# Antibody interface changes against a Marchantia polymorpha EthD domain-containing protein

Target, an EthD domain-containing protein from Marchantia polymorpha: MVRRRVVLKLTGFVKRKEGMSFEEFDHHWTNNHGPLLASLPIFKEKLIKYSQIHVRQTDMNSSLSKGLPMMMGYDGIMEAYAEKMEDFVALFESEEYKSLVIPDEERFVDRSQFKMFIGYEEIHWDRDDDKSFSS

Starting antibody Fv, numbered sequentially along its heavy and light chains: VH: EVQLQQSGPELEKPGASVKISCKASGYTFTNYYFNWVKQSNGKSLEWIGNIDYGSGKTSYNQKFKGRATLTVDKSSSTAYMQLKSLTSEDSAVYYCAREHQVDPSKYYWGQGTTLTVSS VL: DIQMTQSPASLSASVGETVTITCRASKNIVFFLAWYQQKQGKSPQLLVYNAKNLVEGVPSRFSGSGSGTQFSLKINSLQPEDFGSYYCQHYTPYLRTFGGGTKLEIK

The predicted pose of the binder on its target:
């Protein structure tokens, strides 16, 4: 069963802070930064969904990936969903973002190399839609 | 295990300056802060400030801004705190503490340095 | 500036009792709160980070709880080695402030 989602999606490309191991970056992103965002009411209010894609360096460099056009140079991808552009703007201008989120990112992210784009997602096929019984 | 060795006791007169050192026992990577904490009469703890070991960026408690100066020497894994314009109220034990920037459980204290300021 | 109010300032209890120390922040600090133990004549040591997480090696009779502005440290089945002073501290990204401390004495 094909489900089409027509909401705005922000995709951000994250590079870890200079001098930081991937393991340190990965652990903080999962265990501190993610929970921080989840604890802020304005994030829950403005975002429909937030998720993290953690780059697996072994997969990027494996013999099975040899010859594929792998995009190198990033340690992760954050994804956020909102109904409209104003919701993203309200988040980025919020006091919570400036006073809590940006400073936490400065602990582990090279913010000067962060890149993003915004679009919407269409799901033309999702096997799990046919298997949606319980979590 | 990391050990932080602080410089020895200091005796100073009012108006003088003091510089306390804090040396880590091994290599210190650039993903640490060095915090400085004052303890008066064995009771209250008062955060003075910290320094990002990698970048040298500092943050200060407003109470100490302008009197305290934090620095690092990466070649020796040593952090320093200088406190100027001393008064008797600065008599206390001063601790350094090395804080990992992304793993809060990696937080270790030095043994403390006693400062006595008397005329 | 975020003020930390810790209570009680002193507490006496017998071995085997359960005690609770509380800490209130003047602003929302989410979960950025640590608890330290300091025994007489020693440097402080970290017990709890991010409000609830025990440092490896800390006995499970210690537990941290809370979020936002209200936090607690609970010590179940108090042991003789638990006496000393306890401090909360916030560590929102740029600044830190300690609570006033709690001196725990054994009756």
């Amino acid at each position: 069963m094909v489900r089409r989602r027509v909401v705005l999606k922000l995709t951000g490309f994250v590079k870890r802070k200079e001098g930081m191991s991937f393991e340190e970056f990965d652990h903080h992103w999962t265990n501190n930064h993610g929970p921080l965002l989840a604890s802020l009411p304005i994030f829950k209010e403005k975002l429909i969904k937030y998720s993290q894609i953690h780059v697996r360096q072994t997969d990027m460099n494996s013999s099975l990936s040899k010859g594929l056009p792998m995009m190198m140079g990033y340690d992760g991808i954050m994804e956020a969903y909102a109904e409209k552009m104003e919701d993203f703007v309200a988040l980025f201008e919020s006091e919570e973002y400036k006073s809590l989120v940006i400073p936490d990112e400065e602990r582990f992210v090279d913010r000067s190399q962060f890149k993003m784009f915004i679009g919407y997602e269409e799901i033309h096929w999702d096997r799990d839609d046919d298997k949606s019984f319980s979590s | 295990e990391v050990q932080l060795q602080q410089s020895g006791p200091e005796l100073e007169k009012p108006g003088a300056s003091v510089k306390i050192s804090c040396k880590a026992s091994g290599y210190t990577f650039t993903n640490y802060y060095f915090n400085w904490v004052k303890q008066s009469n064995g009771k209250s703890l008062e955060w003075i400030g910290n320094i990002d070991y990698g970048s040298g960026k500092t943050s200060y408690n407003q109470k100490f801004k302008g009197r305290a100066t934090l620095t690092v020497d990466k070649s020796s894994s040593t952090a320093y705190m200088q406190l100027k314009s001393l008064t008797s109220e600065d008599s206390a034990v001063y601790y350094c503490a090395r804080e990992h920037q992304v793993d809060p459980s990696k937080y270790y204290w030095g043994q403390g340095t006693t400062l006595t300021v008397s005329s | 500036d975020i003020q930390m109010t810790q209570s009680p300032a002193s507490l006496s209890a017998s071995v085997g009792e359960t005690v609770t120390i509380t800490c209130r922040a003047s602003k929302n600090i989410v979960f950025f709160l640590a608890w330290y133990q300091q025994k007489q004549g020693k440097s402080p040591q970290l017990l709890v980070y991010n409000a609830k997480n025990l440092v490896e090696g800390v006995p499970s009779r210690f537990s941290g709880s809370g979020s936002g502005t209200q936090f607690s440290l609970k010590i179940n089945s108090l042991q003789p080695e638990d006496f000393g002073s306890y401090y909360c501290q916030h560590y929102t990204p740029y600044l830190r402030t300690f609570g006033g401390g709690t001196k725990l004495e054994i009756k």

All structures here were modeled, so every effect on binding is a prediction, not a measurement.

## CDR-H3 and its neighbors

The first variant, heavy K57I + heavy V102Y, lowered computed binding. In the template, initially the starting antibody, heavy K57 in CDR-H2 formed a salt bridge with target E106, while heavy V102 in CDR-H3 nestled among target M20, H28, R107 and F108. The variant could not be placed reliably. Isoleucine cannot pair with a charge, and tyrosine may have been too bulky.

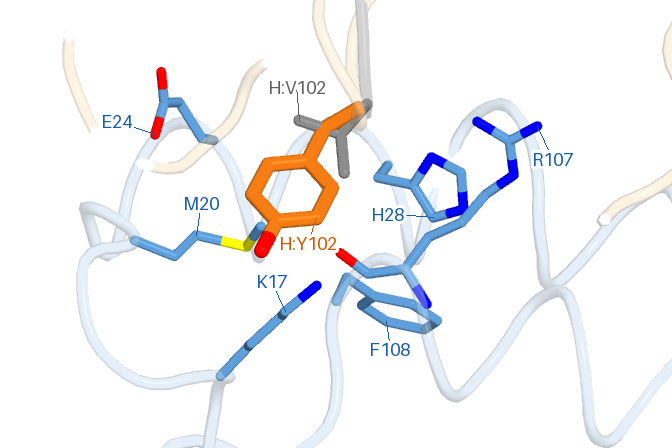
Heavy V102Y laid onto the earlier pose near target M20, H28, R107 and F108, with the old side chain gray, the new one orange and target residues blue. In every panel, a dashed line is a polar contact in that particular model; a bond that most other predictions lack is treated as absent in the text.

Computed binding also fell with heavy V102I + light P93W, and the pose was again uncertain. Isoleucine added just one carbon at heavy 102, but tryptophan replaced a CDR-L3 proline that had only grazed target P103. Either could have crowded the interface.

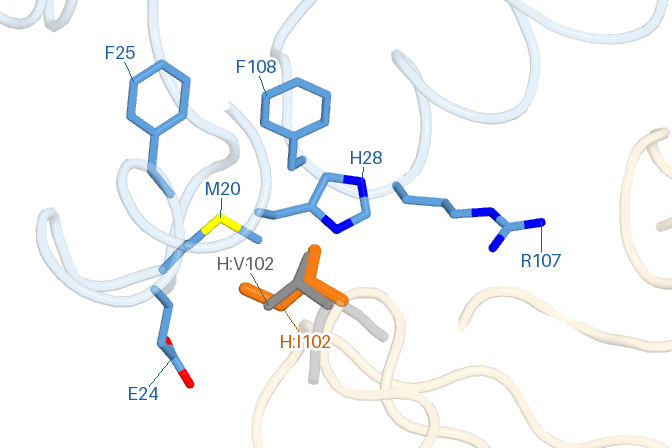
Heavy V102I beside target M20, H28, R107 and F108.

Heavy Q101V + heavy V102K sent computed binding down, with no dependable binding geometry. Heavy Q101 had hydrogen-bonded to target K17 and made a backbone hydrogen bond with target R107. Valine gave up the polar side chain, while lysine brought a potentially unfavorable positive charge near that arginine.

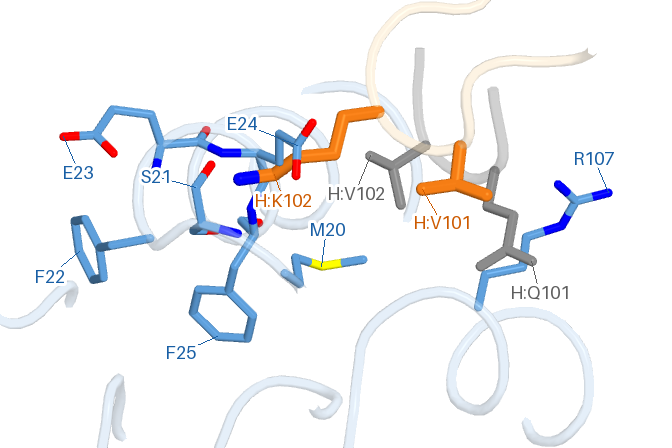
Heavy Q101V + heavy V102K laid onto the earlier pose near target M20, E24, F25 and R107.

With heavy Q101L + heavy P104F, computed binding rose sharply, and this variant became the template. Heavy L101 lay against target K17 instead of hydrogen-bonding to it, and kept the backbone bond with target R107. Where proline had merely brushed target N32, heavy F104 met target H28, N32 and R107. Heavy N31 also gained a hydrogen bond to the target G19 backbone. Lysine and arginine have long hydrocarbon stems, so added nonpolar contact plausibly helped, although neither change was tested alone.

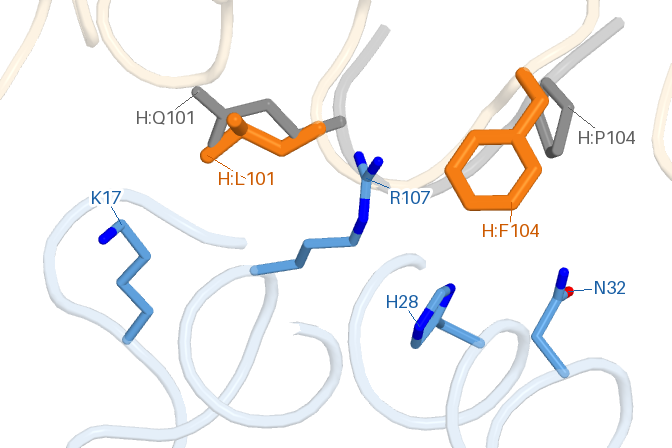
Heavy Q101L + heavy P104F with target K17, H28, N32 and R107.

Heavy E99P + heavy L101V brought a steep fall in computed binding. No trustworthy pose emerged. Proline removed the acid that had paired with target R107 and may have distorted CDR-H3, while valine shortened the side chain that had reached target K17.

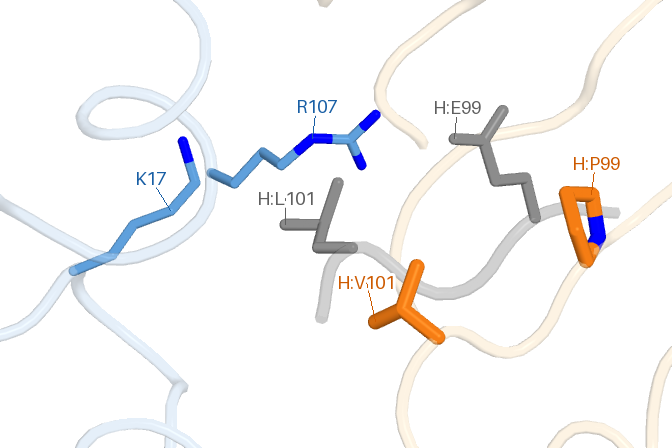
Heavy E99P + heavy L101V laid onto the earlier pose near target K17 and R107.

Computed binding dropped far below the template's for heavy Y33D + heavy V102N, whose placement was also unresolved. Heavy Y33 in CDR-H1 had only skimmed target R107, whereas heavy V102 had rested against target M20, H28 and R107. Four different replacements for this valine had now fared worse, suggesting a need for a small nonpolar residue, though each came with a second change.

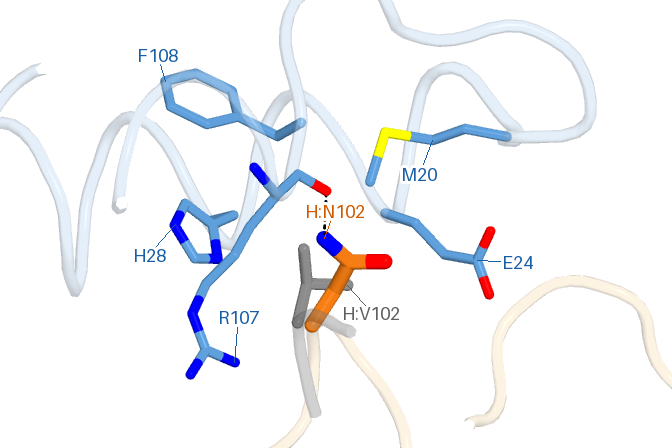
Heavy V102N among target M20, E24, H28 and R107.

## The CDR1 loops and adjoining CDR3 contacts

Heavy N31R + light N28D reduced computed binding. Heavy N31 had touched target M20 and hydrogen-bonded to target E24 and the G19 backbone. Arginine held no lasting contact despite the nearby acid, perhaps because it was too long. Light D28 lost the asparagine's faint contacts with target L40 and L100.

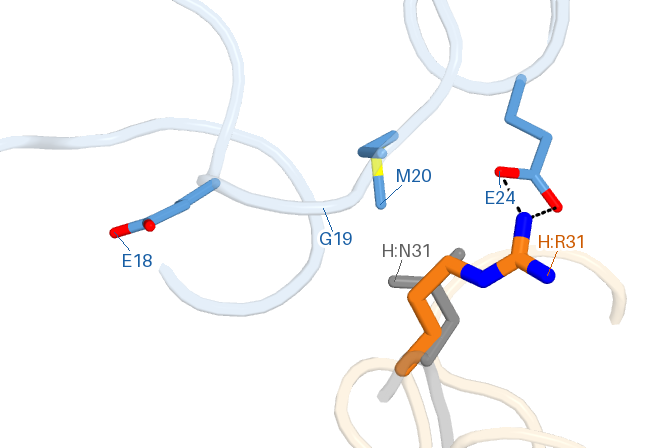
Heavy N31R near target E18, G19, M20 and E24.

Computed binding went down with heavy F104V + light Y91K. Valine kept only a glancing contact with target R107, where phenylalanine had spanned target H28, N32 and R107. Light K91, like the tyrosine before it, scarcely reached that arginine but brought a positive charge near it. Lost ring contacts or repulsion could explain the decline.

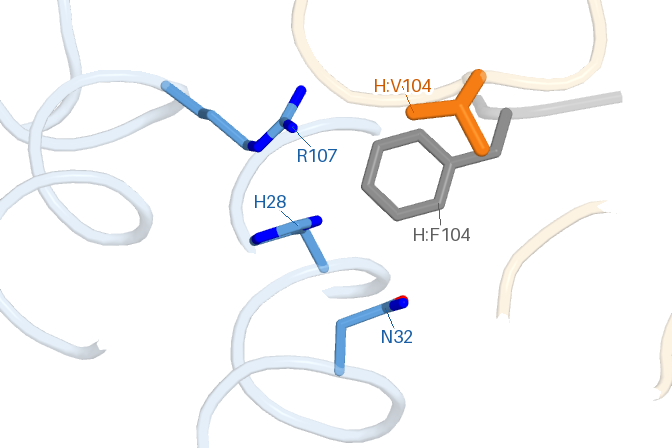
Heavy F104V with target H28, N32 and R107.

Heavy F29S + light Y94W raised computed binding and became the template. Light W94 in CDR-L3 preserved the tyrosine's contacts with target P103 and E106, including a hydrogen bond to the latter, and extended to target I102. The larger ring seemed suited to this partly nonpolar helix face. Heavy 29 had no persistent target contact before or after, but an indirect effect remained possible. Elsewhere, heavy L101 reached target M20 and light V30 reached target L40.

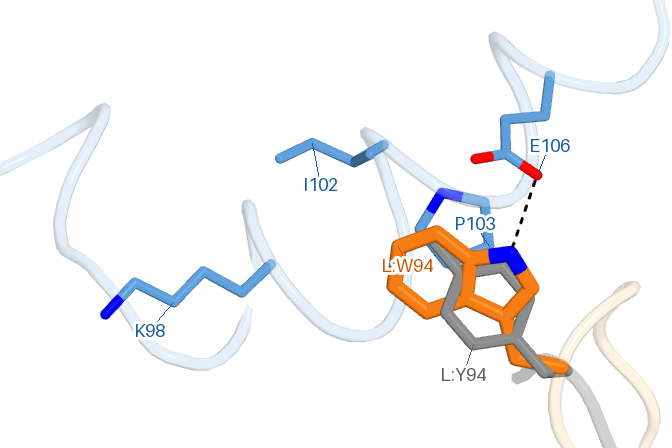
Light Y94W beside target K98, I102, P103 and E106.

A large drop in computed binding followed heavy L101V + heavy F104Y. Heavy V101 retained the backbone bond with target R107 but lost leucine's contacts with target K17 and M20. Heavy Y104 still met target R107, but no longer H28 or N32. Valine was probably too short, and tyrosine's hydroxyl may have displaced the ring.

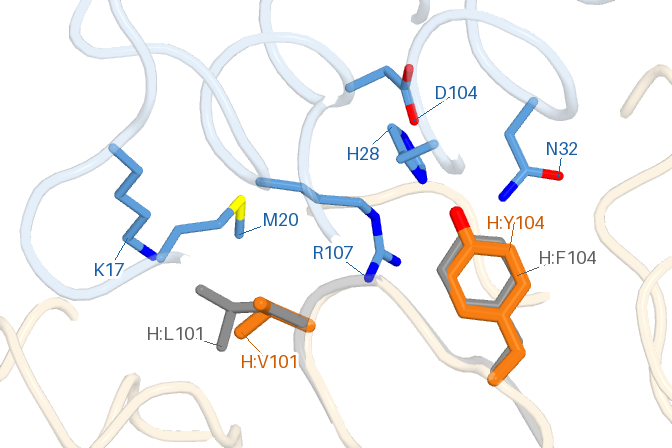
Heavy L101V + heavy F104Y with target K17, M20, H28, N32 and R107.

For light V30T + light F31N, both in CDR-L1, computed binding went down heavily. Light T30 stayed against target L36 and exchanged target L40 for L100. Light N31 lost the phenylalanine's hold on target P35 and L36, and heavy F104 lost target N32. Polar side chains apparently suited this hydrophobic patch poorly.

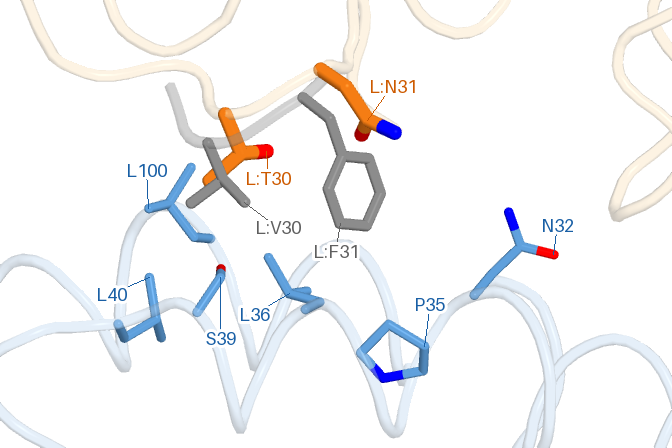
Light V30T + light F31N near target P35, L36, L40 and L100.

## Around target L100 and R107

Light T92H + light P93G moved computed binding up, and both changes were carried into the template. Light H92 settled against target L100, which threonine had only brushed. Light G93 gave up proline's close contacts with target P103 and R107, but its flexibility may have let CDR-L3 seat differently. Among other shifts, heavy L101 traded target M20 for R107, light V30 traded target L36 for S39, and light F32 gained target N32. With such mixed gains and losses, the contacts only partly explained the rise.

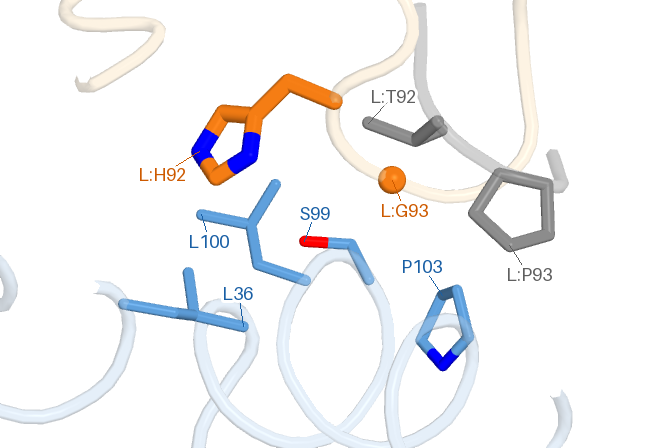
Light T92H + light P93G near target L36, S99, L100 and P103, with the old binder laid onto the new pose.

Computed binding fell sharply with heavy Y33M + light R96L. Heavy Y33 by now lay against target R107, and light R96 held a like charge close to it. Neither replacement maintained contact with the target. Any relief from repulsion was apparently outweighed, perhaps by loss of the aromatic ring or of a structural role for light R96.

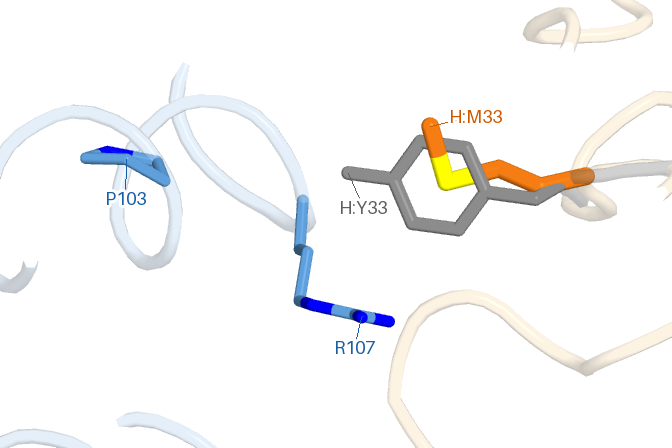
Heavy Y33M near target P103 and R107.

Heavy E99M + light N28Y drove computed binding far down. Methionine lost the salt bridge with target R107 and formed no stable substitute, and heavy F104 lost target H28. Light 28 made only marginal contact with target S39 as either residue. The missing charge pair was the likelier cause, consistent with the earlier fall involving heavy E99P.

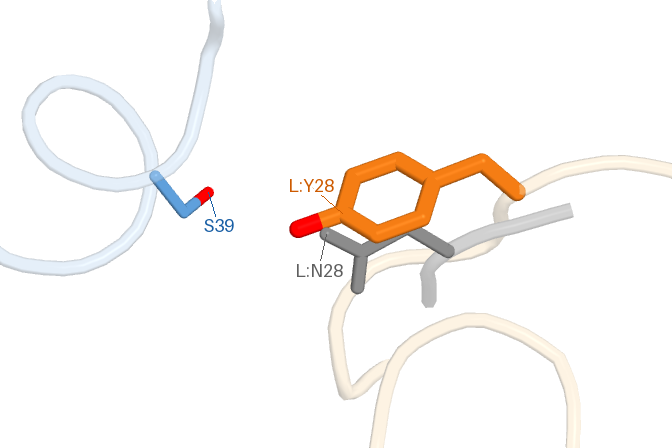
Light N28Y beside target S39.

## The assembled interface

The best design combined heavy F29S + heavy Q101L + heavy P104F + light T92H + light P93G + light Y94W. Its interface was confidently modeled, and its computed binding was far above that of the starting antibody.

Its sequence: VH: EVQLQQSGPELEKPGASVKISCKASGYTSTNYYFNWVKQSNGKSLEWIGNIDYGSGKTSYNQKFKGRATLTVDKSSSTAYMQLKSLTSEDSAVYYCAREHLVDFSKYYWGQGTTLTVSS VL: DIQMTQSPASLSASVGETVTITCRASKNIVFFLAWYQQKQGKSPQLLVYNAKNLVEGVPSRFSGSGSGTQFSLKINSLQPEDFGSYYCQHYHGWLRTFGGGTKLEIK

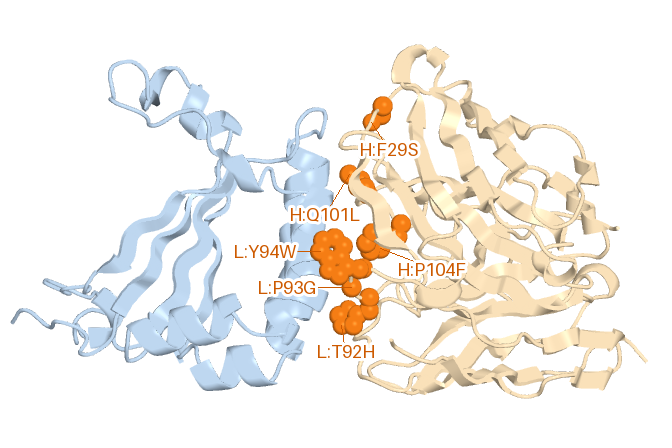
The whole final complex, with the target pale blue, the binder pale orange and side chains that differ from the start as orange spheres.

The predictions favored surrounding target R107 with an acid at heavy 99, an aromatic ring at heavy 33, leucine at heavy 101, compact valine at heavy 102 and phenylalanine at heavy 104. The last three also covered target K17, M20, H28 and N32. Polar support came from heavy D52 and K57, paired with target K17 and E106, and from hydrogen bonds linking heavy N31 to the target E18 and G19 backbone and heavy H100 to target E24.

On the light chain, the models favored nonpolar residues at 30 to 32 against target P35, L36 and S39, histidine at 92 against target L100 with glycine beside it, and tryptophan at 94 over target I102, P103 and E106.

Because every change was tested in a pair, individual preferences remained inferences. The predictions argued against replacing heavy V102, shortening heavy 101, shrinking or hydroxylating heavy F104, removing the charge of heavy E99 or making light 30 and 31 polar. They also gave no support to removing light R96 merely because it sat near a like charge.